Design review of a minibinder against a probable nicotinate-nucleotide adenylyltransferase

The binder covered a surface formed by an extended segment near the target's N-terminus, the end of a helix, and a strand toward the C-terminus with the loop leading into it. The target was a probable nicotinate-nucleotide adenylyltransferase from Bacilli, and the binder was a 66-residue design with three strands and a helix.

Target sequence: MISLKRQSFSNSRTQLATEIEFDIQPKKRVGILGGTFNPPHIGHLIIADQVCHQLGLEKIYFMPSANPPHQDEKKAIEANHRLRMVELAIEGNQRFDVEKAEIERGGKSYTYDTIVKLKEEHPDTDYYFIIGGDMVEYLPKWYKIEELAQLVEFVGVNRPGYNLLSPYPIIWVDVPSMDISSTSLRKNLEMNCPVNYLIPRKTLEYIWREGLYQNGR

Starting binder sequence: MESPINYVFNFIIDGKHRLRLFMGDGSFARQIAEEDNSDLTREEIEELIELAEEIALEALEEYLSQ

Structure prediction before any mutation:
């Protein structure tokens, strides 16, 4: 049973309609946070947590990209490490899970193709695709963006500057802004600089145990 | 675990879907698009958001009091 509650306000100068919606027959409303996660870090977790709670989502799926192109053997090893690091980073949080679709497919993945497959496997799930605010201006260049925009709700975080408008509807969520990047963390790990509160402990222990990002690794 | 509640407020003004507000944890997320708002200045959009949030809270209080 689907039930929508609608309120309308109007006067002689403006028409304003307000609709309040409830999931009385709940579709699953889930977020997707795509990334390389090389490594994952606390910034990823904070974005996922804030989007999840501010939009009332059931879960956030961390979706690691497939291996870098043109290096099949190294690609498989790197993907397995990145997947394991994400699993360890989210361990214990029942609102977080991993989406393996791009790793299992391998090769180059377009978001459109991934979302089509996910919607086919889970027709009762509504997807909220999380992107950095700085990526919003590049949406028109995404593969089949017009079709993709009909399949997901885009969620923007860390709005750059002054313009709220995009050719595509963006749900803007205010997330604490942090200057944390996997690129900087890889450099810090190689130089043995402290990263204890930037990378979740279990992921960091895995990095140490496997010797990742050390001495040209 | 039960699905979390998310209140969605759709603002249709002059036949255009100018703004949608989302509230899951008591704060507002905002969805707007250029196609529906290209006739407004930035200041007008900011004013729309403020008014819409006030209306949404009033509507929610009324709904919850039933």

All structures and outcomes here were computed, and none was measured. Each candidate was made from the current lead, initially the starting design, and its mutations were carried forward only if it replaced that lead.

The candidate N6R+G24R had a predicted loss of affinity. Binder loop residue Asn6 had rested against target Arg29, and Gly24 in the second strand had shared a backbone hydrogen bond with target Gln54. The variant could not be placed reliably, so repulsion between the new Arg6 and target Arg29 was only a possible cause.

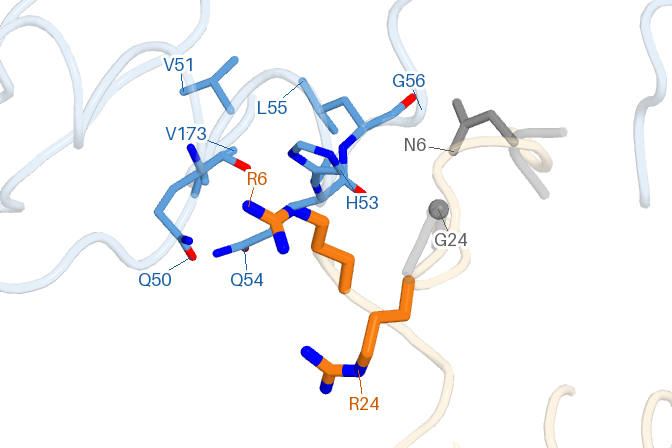
N6R+G24R overlaid on the lead's pose near target His53, Gln54 and Leu55, with old side chains gray, new ones orange and target residues blue. In every panel, a dashed line is a polar contact in that particular model; a bond that most other predictions lack is treated as absent in the text.

With P4Y+A59E, the complex was expected to form less readily. Binder loop residue Pro4 had touched target Gly56 and Glu58, while Ala59 in the helix had faced target Phe9. No dependable pose emerged. A carboxylate beside that aromatic ring may have been unfavorable, though the bulky tyrosine could also have contributed.

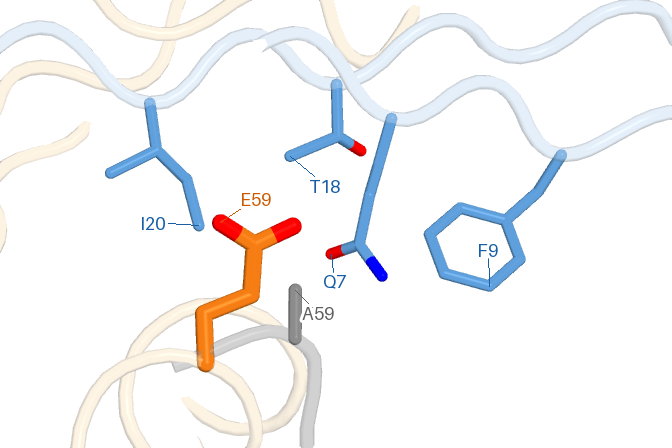
A59E overlaid on the lead's pose near target Phe9, Thr18 and Ile20.

The binder was altered by E34L+L60I, and its modelled grip loosened. Binder loop residue Glu34 had contacted target Leu165 and bonded backbone to backbone with Ser166. Leu60 in the binder's helix had no steady partner. The new arrangement was uncertain, and the old contacts gave no clear explanation.

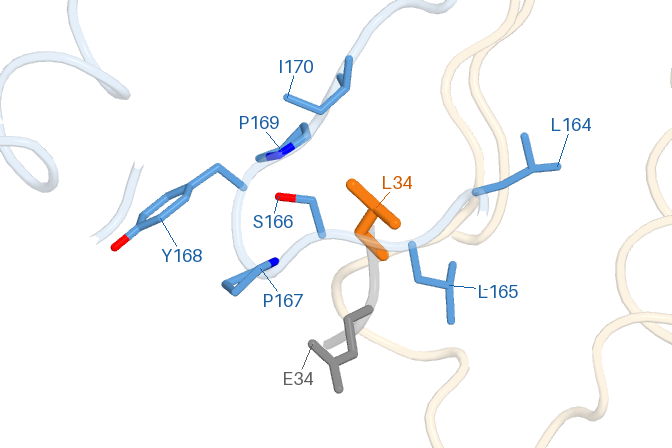
E34L overlaid on the lead's pose near target Leu165, Ser166 and Pro167.

For F11V+I12Q, predicted affinity decreased relative to the current lead. In the binder's first strand, Phe11 had grazed target Ala17 and Thr18, and Ile12 had paired with the Ala17 backbone. The variant's position was unresolved. Glutamine favors strands less than isoleucine does, which might have weakened the pairing.

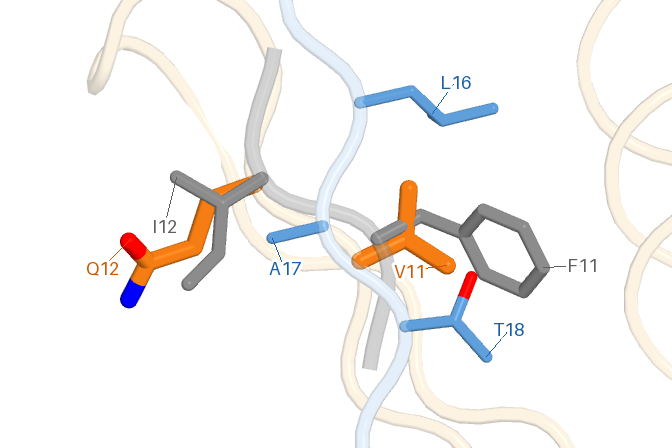
F11V+I12Q overlaid on the lead's pose beside target Leu16, Ala17 and Thr18.

Carrying S27A+R30V, the candidate was predicted to be a far stronger binder, and it became the current lead. Both positions lay in the third strand. Residue 27 only brushed target Gln54 before and after. Val30 gave up the arginine's salt bridge to target Asp174, but kept the backbone hydrogen bond with Trp172 and now lay against that residue.

Valine suits a strand and offers a compact nonpolar surface to a tryptophan, making it the likelier contributor, although neither mutation was tested alone. Elsewhere, binder Asn37, Leu51 and Ile55 gained contacts with target Leu165, Thr14 and Asn11, respectively.

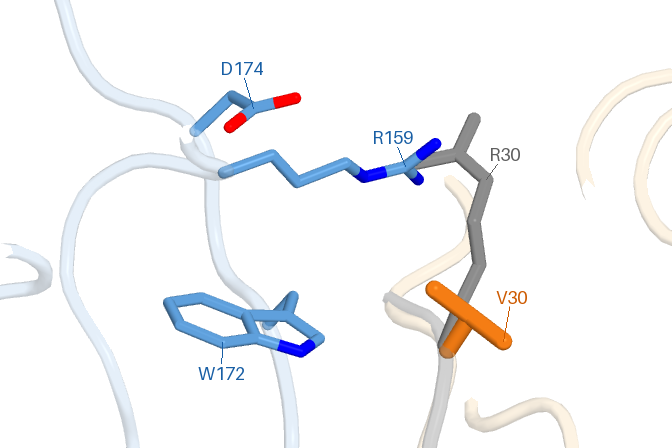
R30V with target Arg159, Trp172 and Asp174.

Edited by I32Y+E54W, the binder was predicted to bind much less strongly. In the third strand, Ile32 had nestled against target Leu164 and Leu165. Tyr32 kept the backbone bond to target Ile170 but traded the leucines for contact with Trp172 and a hydrogen bond to Arg159. In the helix, Trp54 lost the glutamate's salt bridge to target Arg13 and found no steady replacement. The pose shifted, and binder Asn37 and Ile45 also left target Leu165, suggesting that covering this leucine mattered.

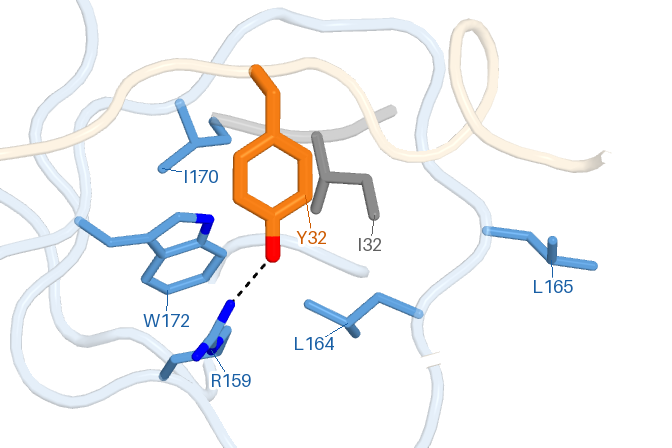
I32Y with target Arg159, Leu164, Leu165, Ile170 and Trp172.

The candidate Q31E+L51E had a large predicted loss of affinity. Third-strand residue 31 still lay along target Pro169, Ile170 and Ile171, but the glutamine's hydrogen bond to target Glu153 gave way to a close, probably repulsive, pairing of negative charges. In the helix, Glu51 lost the leucine's contact with target Thr14, which may have added to the cost.

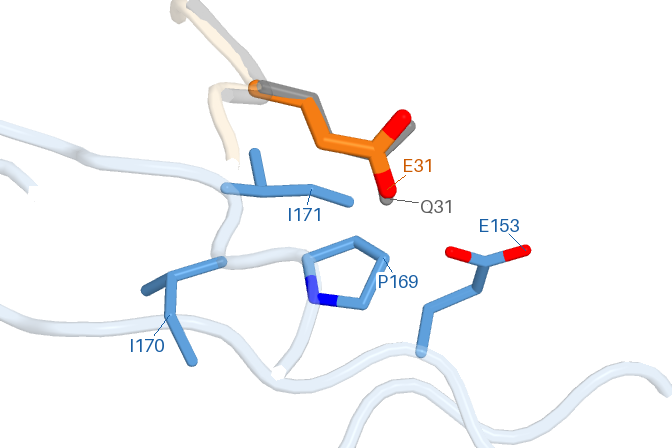
Q31E with target Glu153, Pro169, Ile170 and Ile171.

With I45V+I55N, the complex was expected to form far less readily. In the binder's helix, Ile45 had touched target Leu165, and Ile55 had met target Phe9, Asn11 and Leu16. No trustworthy placement resulted. Shortening one side chain and making the other polar plausibly weakened both hydrophobic anchors.

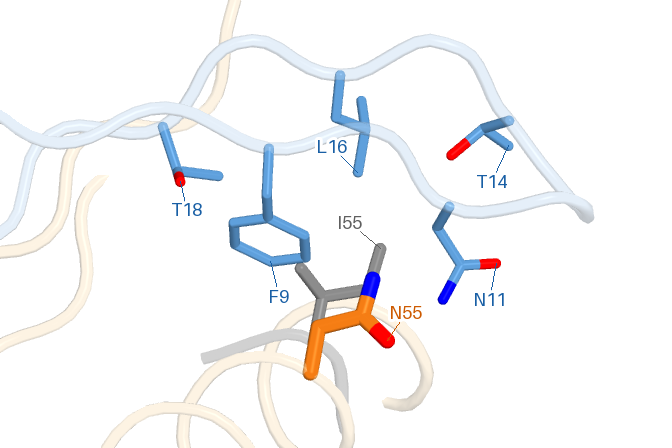
I55N overlaid on the lead's pose near target Phe9, Asn11 and Leu16.

The binder was altered by I55T+L60M, and its modelled grip loosened greatly, leaving the pose uncertain. Of these helix residues, Leu60 had made no lasting target contact, so suspicion fell on the smaller, polar replacement for Ile55 beside target Phe9 and Leu16. An effect of Met60 on the binder's fold remained possible.

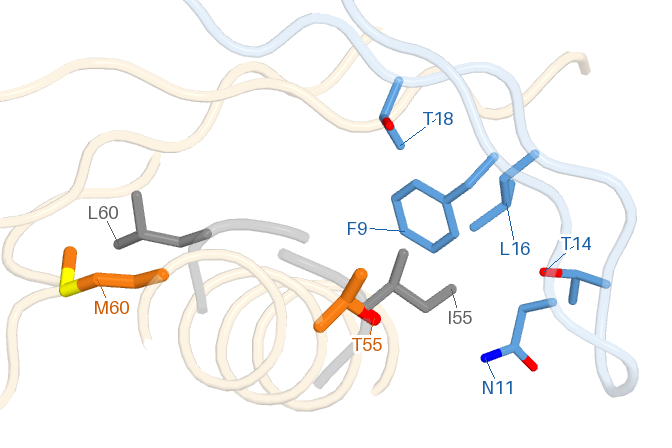
I55T+L60M overlaid on the lead's pose near target Phe9, Thr14 and Leu16.

For V8I+G24Y, predicted affinity increased, and this candidate became the current lead. In the second strand, Tyr24 exchanged the glycine's backbone bond to target Gln54 for contact with Leu55 and Gly56, where a ring could cover surface that glycine could not. In the first strand, residue 8 moved its backbone bond from target Glu21 to Asp23 and also touched Gln25.

Binder Asn10 now paired with target Glu21, so the strand had slid by two residues, and binder Ile5 and Tyr7 reached target Ile24. Some contacts disappeared, including that of binder Pro4 with target Gly56. The new ring, the new register or both could have supplied the gain.

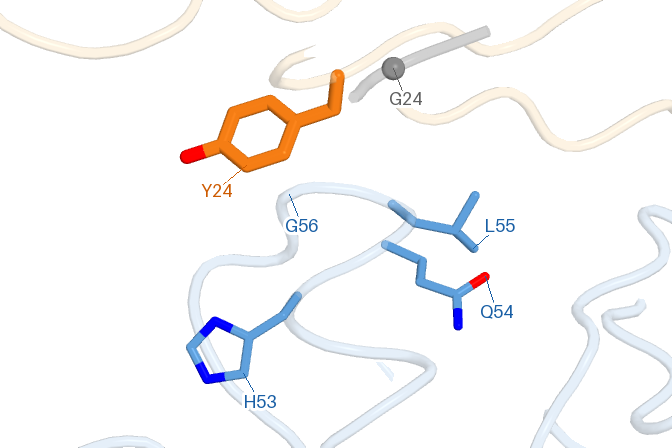
G24Y with target His53, Gln54, Leu55 and Gly56.

Carrying I13L+V30R, the candidate was predicted to be a far weaker binder than the current lead. First-strand Ile13 had leaned on target Leu16, and third-strand Val30 on target Trp172. The variant had no reliable pose. The result fitted a preference for valine over arginine at position 30, though Leu13 could have shared the blame.

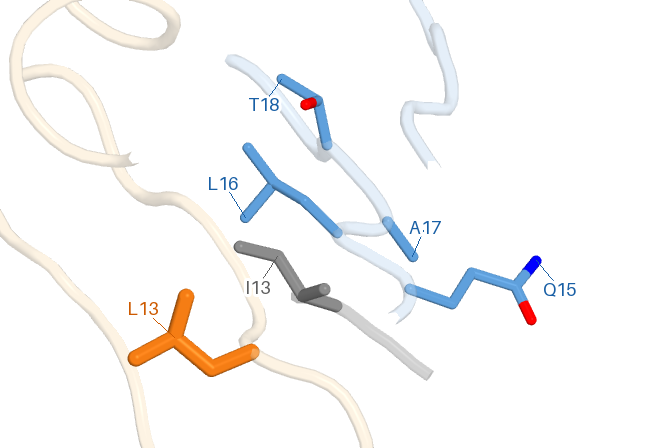
I13L with target Gln15, Leu16, Ala17 and Thr18.

Edited by N10Y+Y63L, the binder was predicted to bind much less strongly. First-strand Tyr10 kept the backbone bond with target Glu21 and added packing there, while Leu63 in the helix still touched target Phe22, as the tyrosine had. These local contacts did not explain the loss. Farther away, binder Val30 lost its packing against target Trp172, and binder Arg42 its bond to target Pro160.

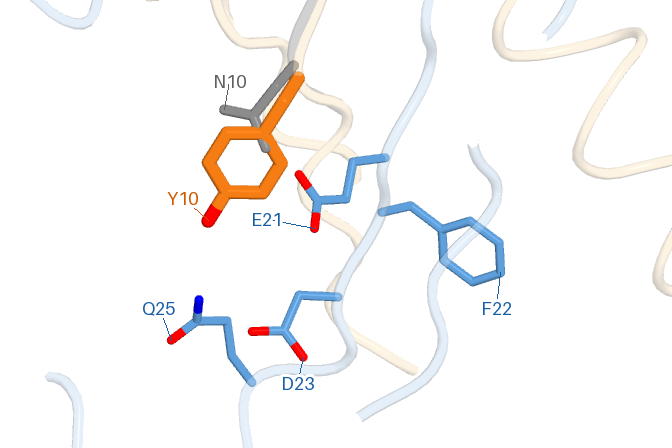
N10Y with target Glu21, Phe22 and Asp23.

The candidate E34R+Y63I had a large predicted loss of affinity. Binder loop residue Glu34 had bonded to the backbone of target Ser166, and Tyr63 in the helix had met target Phe22. The new complex was poorly defined. Phe22 may have preferred an aromatic partner to either leucine or isoleucine, but the charge reversal at position 34 clouded that reading.

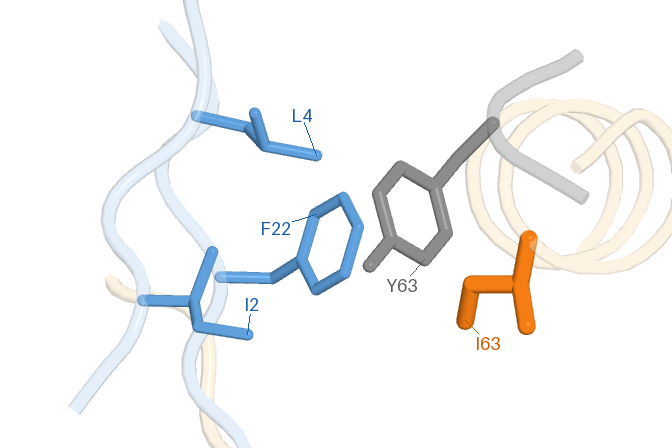
Y63I overlaid on the lead's pose near target Ile2, Leu4 and Phe22.

With Y7W+I12T, the complex was expected to form far less readily. In the first strand, Tyr7 had contacted target Phe22 and Ile24, whereas Trp7 contacted Ile20 and Phe22. Binder residue 12 moved its backbone bond from target Glu19 to Ala17, and binder Ile8 fell back to target Glu21. The strand had slipped into its earlier register, which suggested that the lead's alignment was the more favorable one.

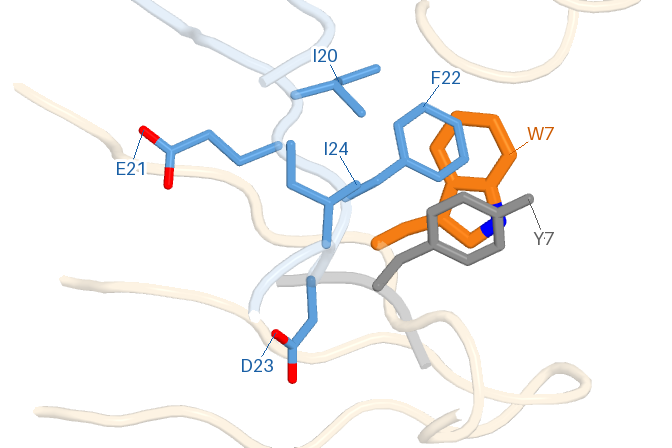
Y7W with target Ile20, Phe22 and Ile24.

The binder was altered by Y24K+R42F, and its modelled grip loosened sharply. Second-strand Tyr24 had covered target Leu55 and Gly56. Arg42 in the helix had hydrogen-bonded to the backbone of target Pro160 and Gly161 and touched Leu164. No firm pose was obtained, but a phenylalanine side chain cannot donate those bonds, and lysine probably replaced the ring poorly.

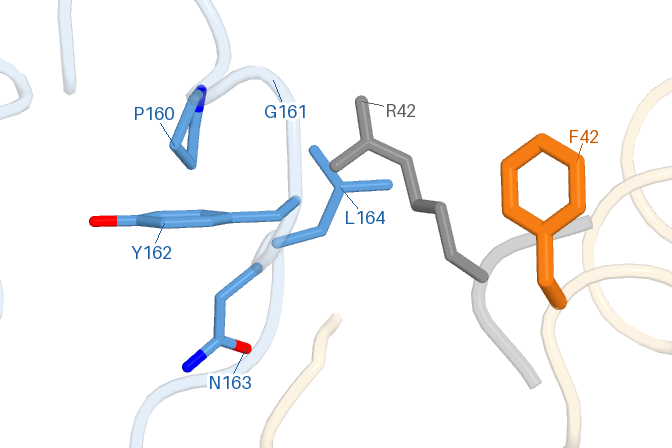
R42F overlaid on the lead's pose near target Pro160, Gly161 and Leu164.

For Y24R+V30K, predicted affinity decreased steeply relative to the current lead. These strand positions had lain against target Leu55 and Gly56, and against Trp172, respectively. Although the new contacts were unknown, long, positively charged side chains again seemed ill suited to both sites.

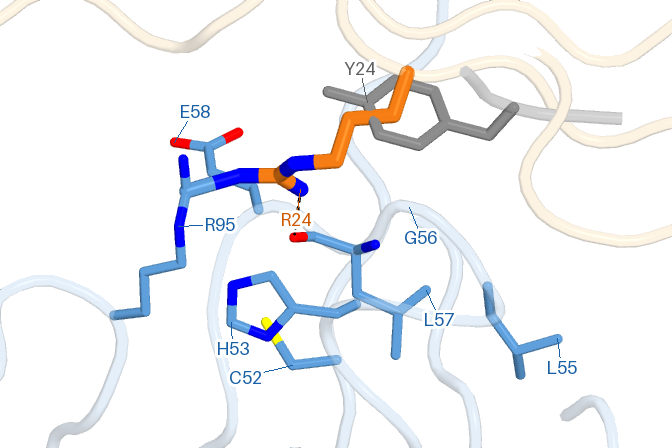
Y24R overlaid on the lead's pose near target Leu55, Gly56 and Arg95.

Carrying I13N+R42N, the candidate was predicted to be a far weaker binder, and its placement was unsettled. First-strand Ile13 had given target Leu16 a nonpolar partner, and Arg42 had reached from the helix to the backbone of target Pro160 and Gly161. Asparagine was perhaps too polar for the former role and too short for the latter.

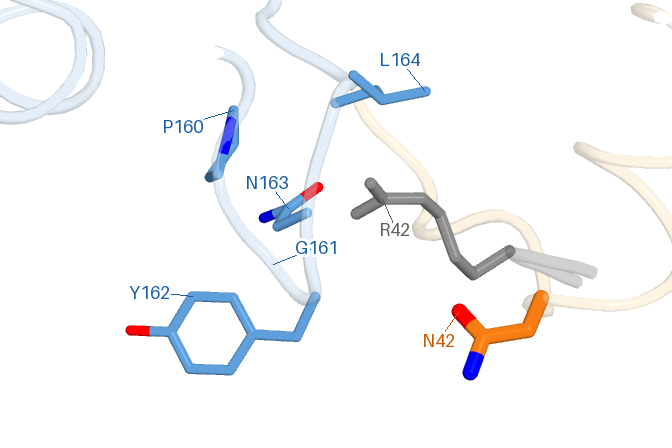
R42N overlaid on the lead's pose near target Pro160, Gly161 and Leu164.

The best design overall carried V8I+G24Y+S27A+R30V. It ranked far above the start in predicted binding, and its interface was modelled with confidence.

Final binder sequence: MESPINYIFNFIIDGKHRLRLFMYDGAFAVQIAEEDNSDLTREEIEELIELAEEIALEALEEYLSQ

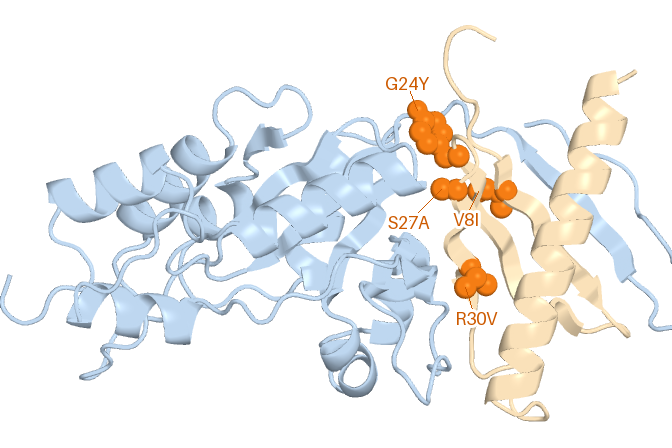
The whole final complex, with the target pale blue, the binder pale orange and side chains that differ from the start as orange spheres.

The predictions favored a binder that paired backbones with two target strands. Binder residues 8, 10 and 12 lay opposite target Asp23, Glu21 and Glu19, and binder residues 30 and 32 opposite target Trp172 and Ile170. Around that framework, they favored branched nonpolar side chains at binder positions 13, 30 and 55, against target Leu16, Trp172 and Phe9, and at 32 and 45, against target Leu165. Tyrosine suited binder position 24 beside target Leu55, and positions 7 and 63 beside target Phe22. The preferred polar partners were a neutral amide at binder position 31 for target Glu153 and a long hydrogen-bond donor, arginine, at 42 for the backbone of target Pro160 and Gly161.

Because mutations came in pairs, each single-position preference remained an inference. Within that limit, the predictions argued against positive charge at binder positions 24 and 30, negative charge at 31, small polar residues at 13 and 55, a bulky ring at 32, and changes that pulled the first strand out of its favored register.